Substitutions in an antibody Fv against a YdhG-like domain-containing protein

The target, a YdhG-like domain-containing protein from Chloroflexota (possibly one domain of it): MNTDVQRFFDAVPEASKSYFNQMHVLVMELYPEATSAISYGIPIYKAKSGWVGLGFWKDGVSIYTNGPGHLAEFRALHPKVKGGKGSLNFKNSEPLPLADLKLIIVHAIEHPKDV

The starting antibody Fv: VH: EVQLVESGAEVKKPGSSVKVSCKASGGFSSNNFYSWVRQAPGQGLEWMGGISPLLGTANYAQKFQGRVTITADRSTSTVYMELSGLRSEDTAVYYCARAVIDDGDIFIDLWGRGTLVTVSS VL: QSVLTQPPSASGTPGQRVTISCSGSSSDFENLNVYWYQQLPGTAPKLLIYRDNKRPSGVPDRFSGSKSGTSASLAISGLRSEDEADYYCATLDLSRGAYVFGGGTKLTVL

Predicted starting complex, target first:
């Protein structure tokens, strides 16, 4: 975890730190070459020609992408998970579906134009 | 209730610099981003850049890269914007604006009243 | 950098419905959230619409937002004289870390 991402992690609410770290580790395990930087106050992970963002909200953690196409397969499996057009919000009170989160990360990073 | 209070109006000469402050009266929240947005007379809104005070990391609009520096002081809950090499076209109202994360969305939800910077000889 | 295009002006009479358009030049625009800001004369901007069509507390329901394809719209029904203002659309380009405003629309109430 680079210095900027570590500062962000330190600021994640205690209740959300475990889930945030699990998502961070998943991205870095899938793409060890990923570079990360803070963009508009949140960490953005870039690899190949794509990217994902990771963050938190009042009740948990979030993943950001540049379009709903990266989320479509996940949403078919998890239709009750709320979010924006290219983002999803996960509650600390529910299991974090890491295996299915991989679908989002791989699609966003390897197929950035399939929005 | 949070309010954003910018420093007072300034008159500057061409070629000089200006540093404007913005105090968040209720303090910085843990997951906020603070922006500077300017508006020249009769013109639209122009995003200049912003900072996460928690992280100390700033982002700048390409147009202002190299001329603008945005900093934060967490102990006083104050964000600063310094613009160098002032020209007459830099005459504008400069707004401090806060972005929040709400339900995984990030957007500006709070604006200061603005401060006028006039650049004249 | 993304460009958001708005008509420079719009007008209506009290009680009418007016719409203000916002179109994006970026191929990603249809997947970005659009925000709307109202700027009354001599005042700071105020958030009017977020996430394309959501109203913050205190914004009357005669203001509505919509988005389809590469275009977003702000609609004002039951137009009132106090709605005379400048209206700006905006979006966040998270990959570049930049907030982008449209050029603004001056609404005149006749």

Numbering is sequential along each chain. Antibody residues are marked heavy or light, and all others belong to the target. The structures are computed, and whether a substitution raises or lowers binding is a prediction that no experiment has checked.

The site centres on a loop bearing Y40, whose ring is surrounded by heavy F33, W47, A99 and I106 and light L92 and Y99. Heavy CDR-H2 covers R7, F8 and I38, while light CDR-L3 lies against I42, I44, W51 and Y64. Light CDR-L1 reaches G67, P68 and K85. The starting design serves as the first running best.

The first variant, heavy A99G, is strongly disfavored by the calculation. This CDR-H3 alanine rests against Y40. The glycine variant yields no reliable model of the complex, but removing the methyl group may leave a gap beside the ring or loosen the loop.

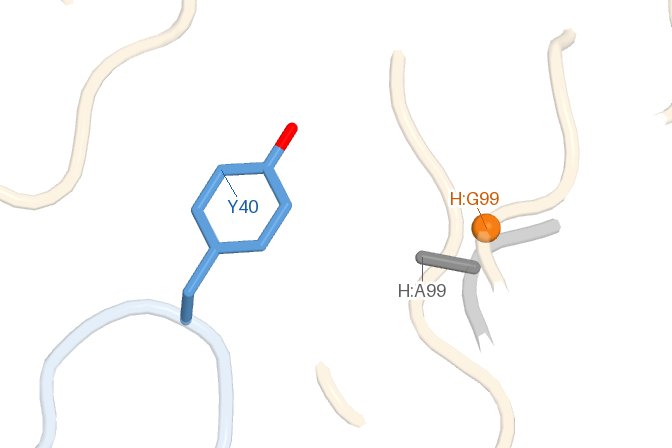
Heavy A99G beside target Y40, with the old side chain gray, the new one orange and target residues blue. Only one of the repeated predictions is pictured each time, with dashes for its possible hydrogen bonds; the discussion ignores those that don't recur across predictions.

Heavy N59L leaves predicted affinity about the same and is not kept. In CDR-H2, the asparagine hydrogen-bonds to the Y40 backbone. Leucine's side chain cannot do this and leans on S39 instead, perhaps offsetting the loss.

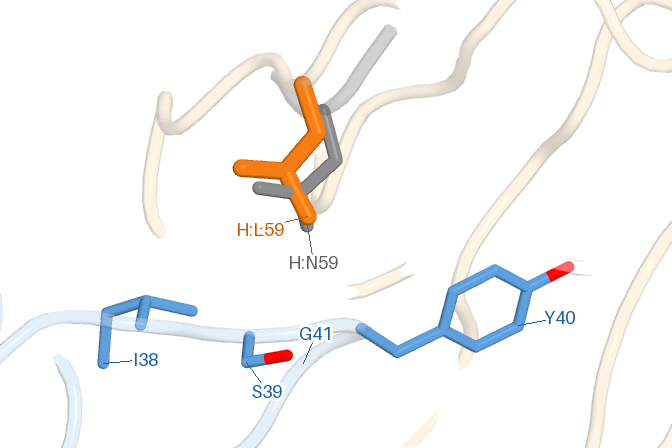
Heavy N59L with target I38, S39, Y40 and G41.

With heavy I101D, the prediction is essentially unchanged, so the starting design stays. The CDR-H3 isoleucine only grazes I42, F56 and Y64, whereas aspartate hydrogen-bonds to Y64. Heavy L55 also trades packing against R7 for G41. The new bond may just repay the cost of drawing a charge out of water.

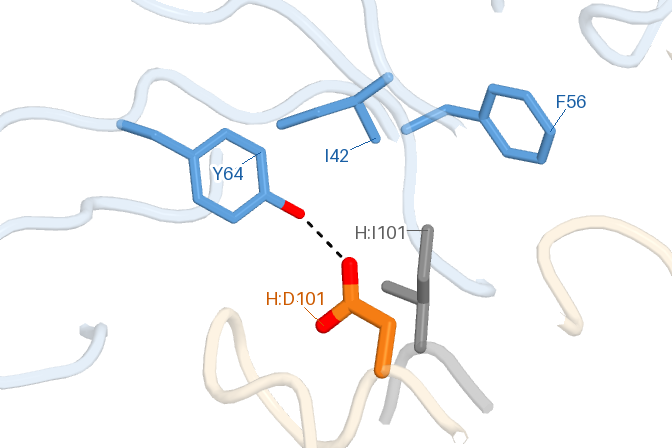
Heavy I101D with target I42, F56 and Y64.

Heavy D103E is favored by the calculation and becomes the running best. The CDR-H3 aspartate hydrogen-bonds to N89 through both backbone and side chain. Glutamate carries the same charge one carbon farther out and merely brushes G83, G84 and N89. These contacts do not explain the gain.

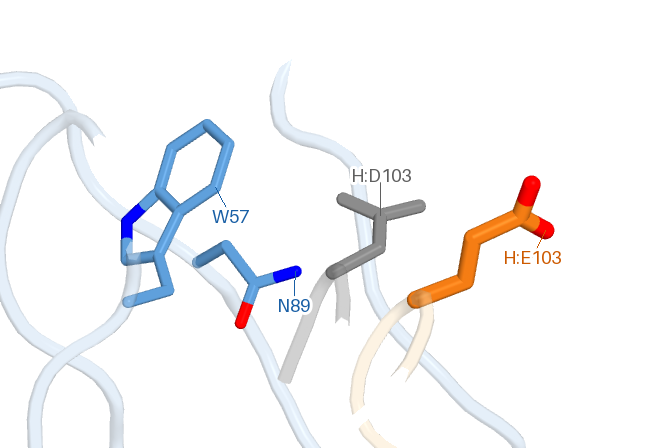
Heavy D103E with target W57 and N89.

Predicted affinity is lower with heavy L55F. The CDR-H2 leucine sits against F8, I38 and G41. Phenylalanine keeps F8 and I38, reaches R7 and A11, and forms a backbone hydrogen bond to R7, while light N33 loses contact with K85. The rigid ring may shift the antibody's seating, so a broader local contact need not help.

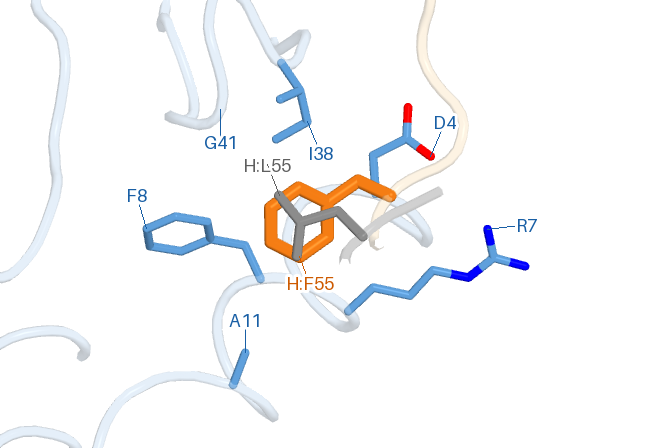
Heavy L55F with target D4, R7, F8, A11, I38 and G41.

The calculation disfavors light S95D. This CDR-L3 serine touches W51 and hydrogen-bonds through its backbone to K46. Aspartate stays against W51 and replaces that bond with a salt bridge to K46, which may not make up for shedding water beside the tryptophan ring.

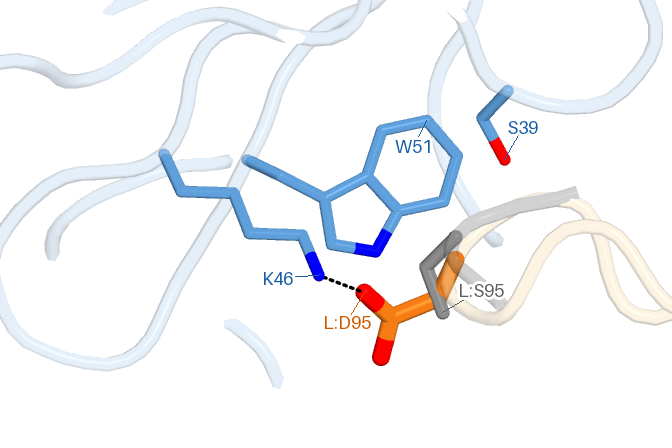
Light S95D with target S39, K46 and W51.

Heavy S52H gives higher predicted affinity and joins heavy D103E in the running best. The CDR-H2 serine scarcely reaches G41, but histidine settles against it. Glycine leaves its backbone exposed, a surface that plausibly suits a flat ring. Changes elsewhere may also matter: heavy S30 gains contact with A11, and heavy I101 with G41 and I42, although heavy N31 loses its hydrogen bond to F56 and light N33 its contact with K85.

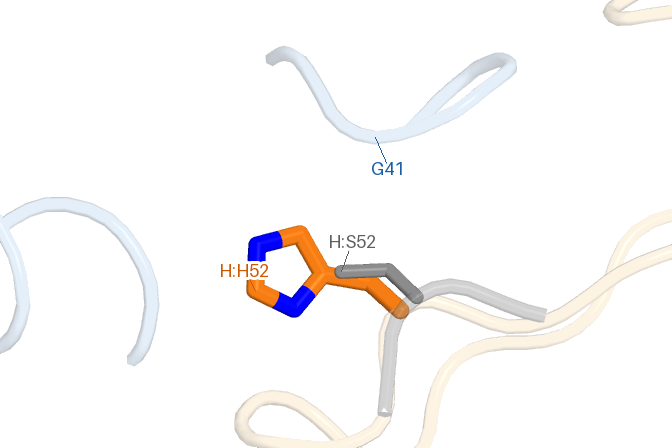
Heavy S52H with target G41.

Against this running best, heavy T57D is disfavored by the calculation. Both side chains lie against I38 from CDR-H2. Aspartate adds a salt bridge to R7 but also approaches the negatively charged D4, and that repulsion may outweigh the attraction.

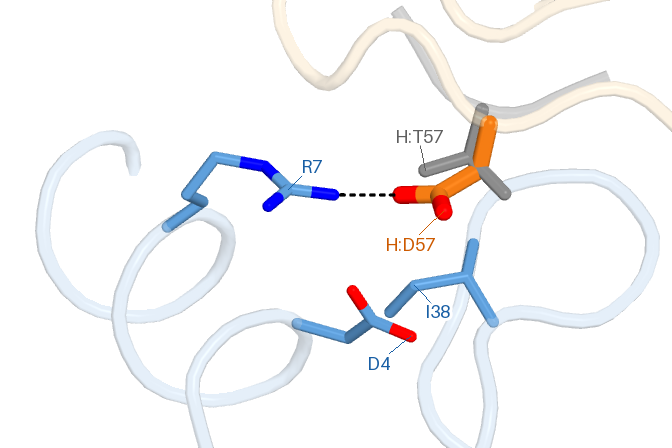
Heavy T57D with target D4, R7 and I38.

For heavy I101R, predicted affinity is much lower. Isoleucine now rests on G41 and I42. Arginine keeps I42, reaches F56 and hydrogen-bonds to the G41 backbone, but heavy S30 leaves A11, heavy N31 leaves F56, and heavy S35 loses its hydrogen bond to Y40. Since aspartate is tolerated here in the starting design, arginine's length or positive charge seems a likelier cause than polarity alone.

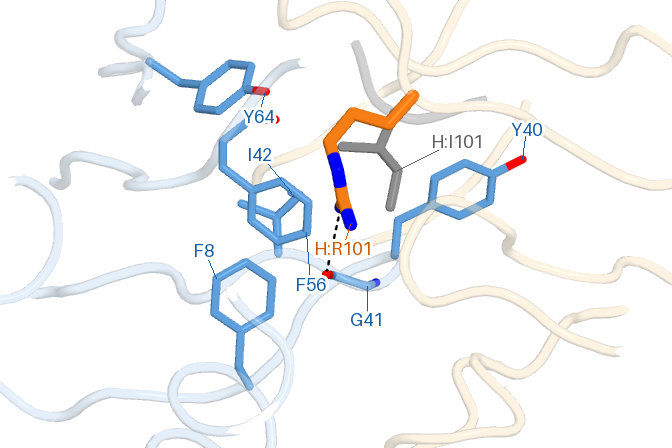
Heavy I101R with target F8, Y40, G41, I42, F56 and Y64.

Light L32G is heavily disfavored by the calculation. This CDR-L1 position keeps its backbone hydrogen bond to K85, so its direct contact does not explain the drop. Heavy D105, however, loses its backbone bond to Y64, suggesting that the leucine may help hold nearby loops in shape.

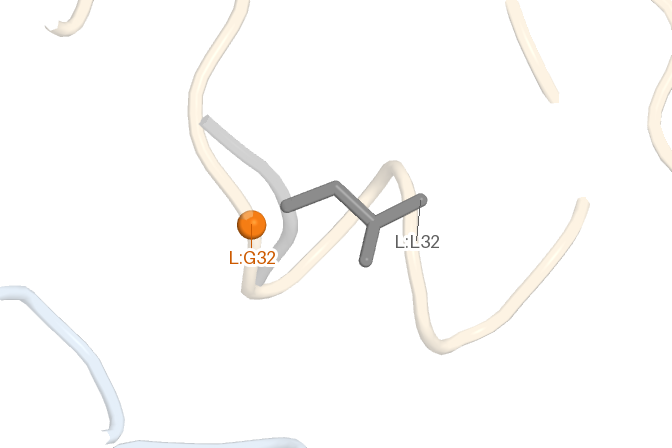
Light L32G, with no target residue near enough to be drawn.

Heavy N59Y sharply lowers predicted affinity. The substitution replaces the amide that bonds to the Y40 backbone with a bulky ring. Crowding is plausible, but the modelled complex is too uncertain to show where the tyrosine goes.

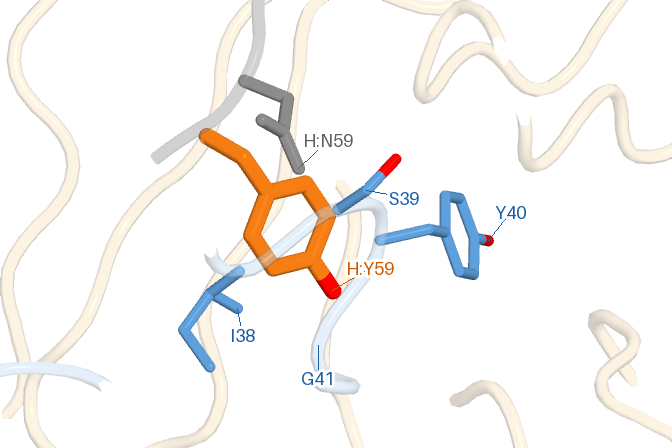
Heavy N59Y with target I38, S39, Y40 and G41.

With light N31Q, predicted affinity is far lower. The CDR-L1 asparagine fits against G67, P68 and V115, and glutamine retains G67 and V115 but loses P68. Both are amides, so the extra length probably spoils a close fit.

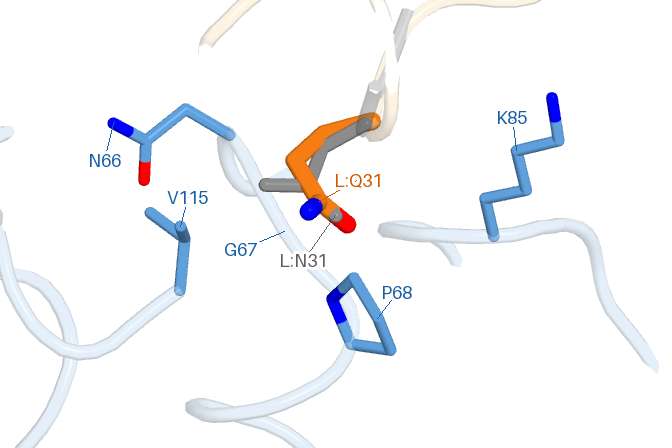
Light N31Q with target N66, G67, P68, K85 and V115.

Light S95D, now tried with heavy H52 in place, is strongly disfavored by the calculation. Serine's backbone bond to K46 disappears, and aspartate touches and hydrogen-bonds to W51 and N66, with no salt bridge. Light L94, G97 and A98 gain contacts with Y40, while heavy S30 parts from A11, heavy F33 from G41 and heavy S35 from Y40. The light chain appears to gain at the heavy chain's expense.

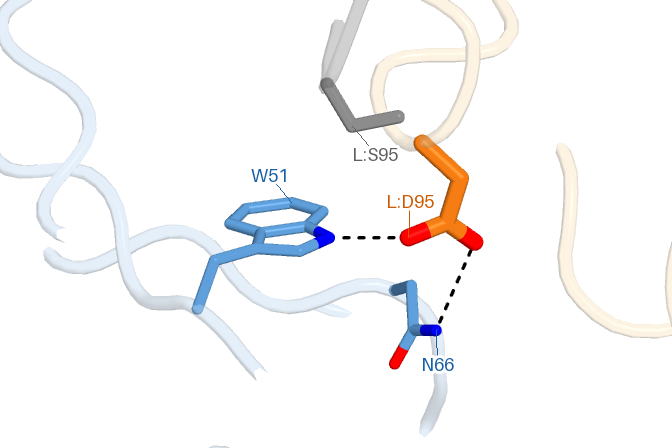
Light S95D with target W51 and N66.

Heavy D105E makes little difference to predicted affinity and is not carried forward. The CDR-H3 aspartate bonds through its backbone to Y64, which glutamate only skims, and heavy S30 loses A11. The contacts do not show why these losses cost so little.

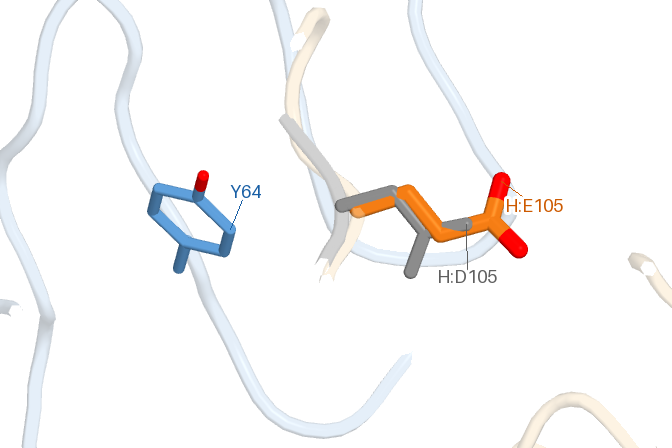
Heavy D105E with target Y64.

Light L92I lowers predicted affinity. Either side chain meets Y40 from CDR-L3, but with isoleucine, light L94 no longer touches I44. Branching closer to the backbone may nudge the loop out of position.

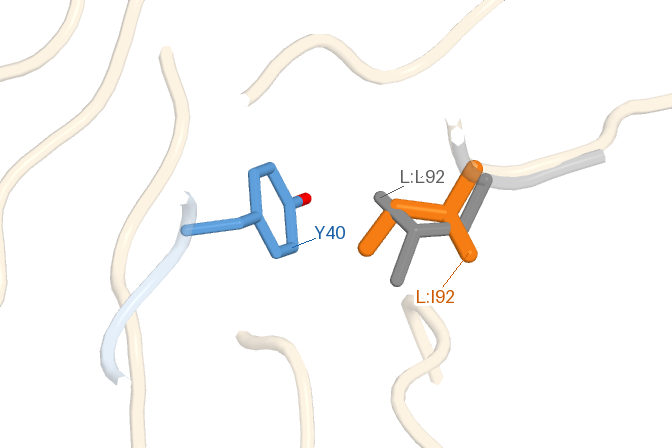
Light L92I with target Y40.

Heavy N59L, repeated on the current running best, is strongly disfavored by the calculation. Leucine gives up the hydrogen bond to the Y40 backbone and lies against S39 and Y40, and light L94 gains packing against S39. Meanwhile heavy S30 loses A11, heavy I101 loses I42, and heavy D105 loses its bond to Y64. The same substitution is neutral in the starting design, so the retained changes may leave the interface less able to accommodate it.

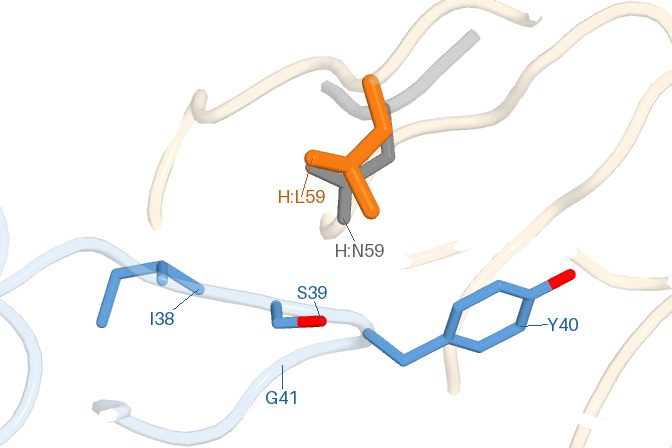
Heavy N59L with target I38, S39, Y40 and G41.

The overall best is heavy S52H + D103E, with much higher predicted affinity than the start. In its confidently modelled interface, heavy H52 rests on G41, and heavy E103 lies against W57 with a backbone hydrogen bond to N89.

Its sequence: VH: EVQLVESGAEVKKPGSSVKVSCKASGGFSSNNFYSWVRQAPGQGLEWMGGIHPLLGTANYAQKFQGRVTITADRSTSTVYMELSGLRSEDTAVYYCARAVIDEGDIFIDLWGRGTLVTVSS VL: QSVLTQPPSASGTPGQRVTISCSGSSSDFENLNVYWYQQLPGTAPKLLIYRDNKRPSGVPDRFSGSKSGTSASLAISGLRSEDEADYYCATLDLSRGAYVFGGGTKLTVL

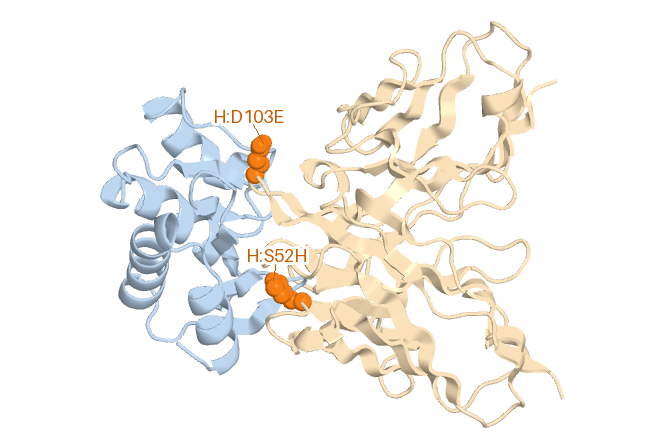
The whole final complex, with the target pale blue, the antibody pale orange and the side chains changed by heavy S52H + D103E as orange spheres.

The predictions favor a binder that closely encloses Y40 and its loop. That means aromatic and aliphatic side chains around the ring, with alanine over glycine at heavy 99 and leucine over isoleucine at light 92. It also means asparagine at heavy 59 to bond to the Y40 backbone, and histidine at heavy 52 to cover G41. Hydrophobic heavy I106 and light L94 carry the neighbouring patch at I42 and Y64, though no variant tests them.

Farther out, the calculation prefers glutamate at heavy 103, leucine at heavy 55 and light 32, and short, uncharged side chains at heavy 57, light 31 and light 95. It argues against aromatic bulk at heavy 55 or 59, leucine at heavy 59 in the improved design, and arginine at heavy 101. Aspartate at heavy 57 or light 95 is also disfavored, even where it forms a salt bridge.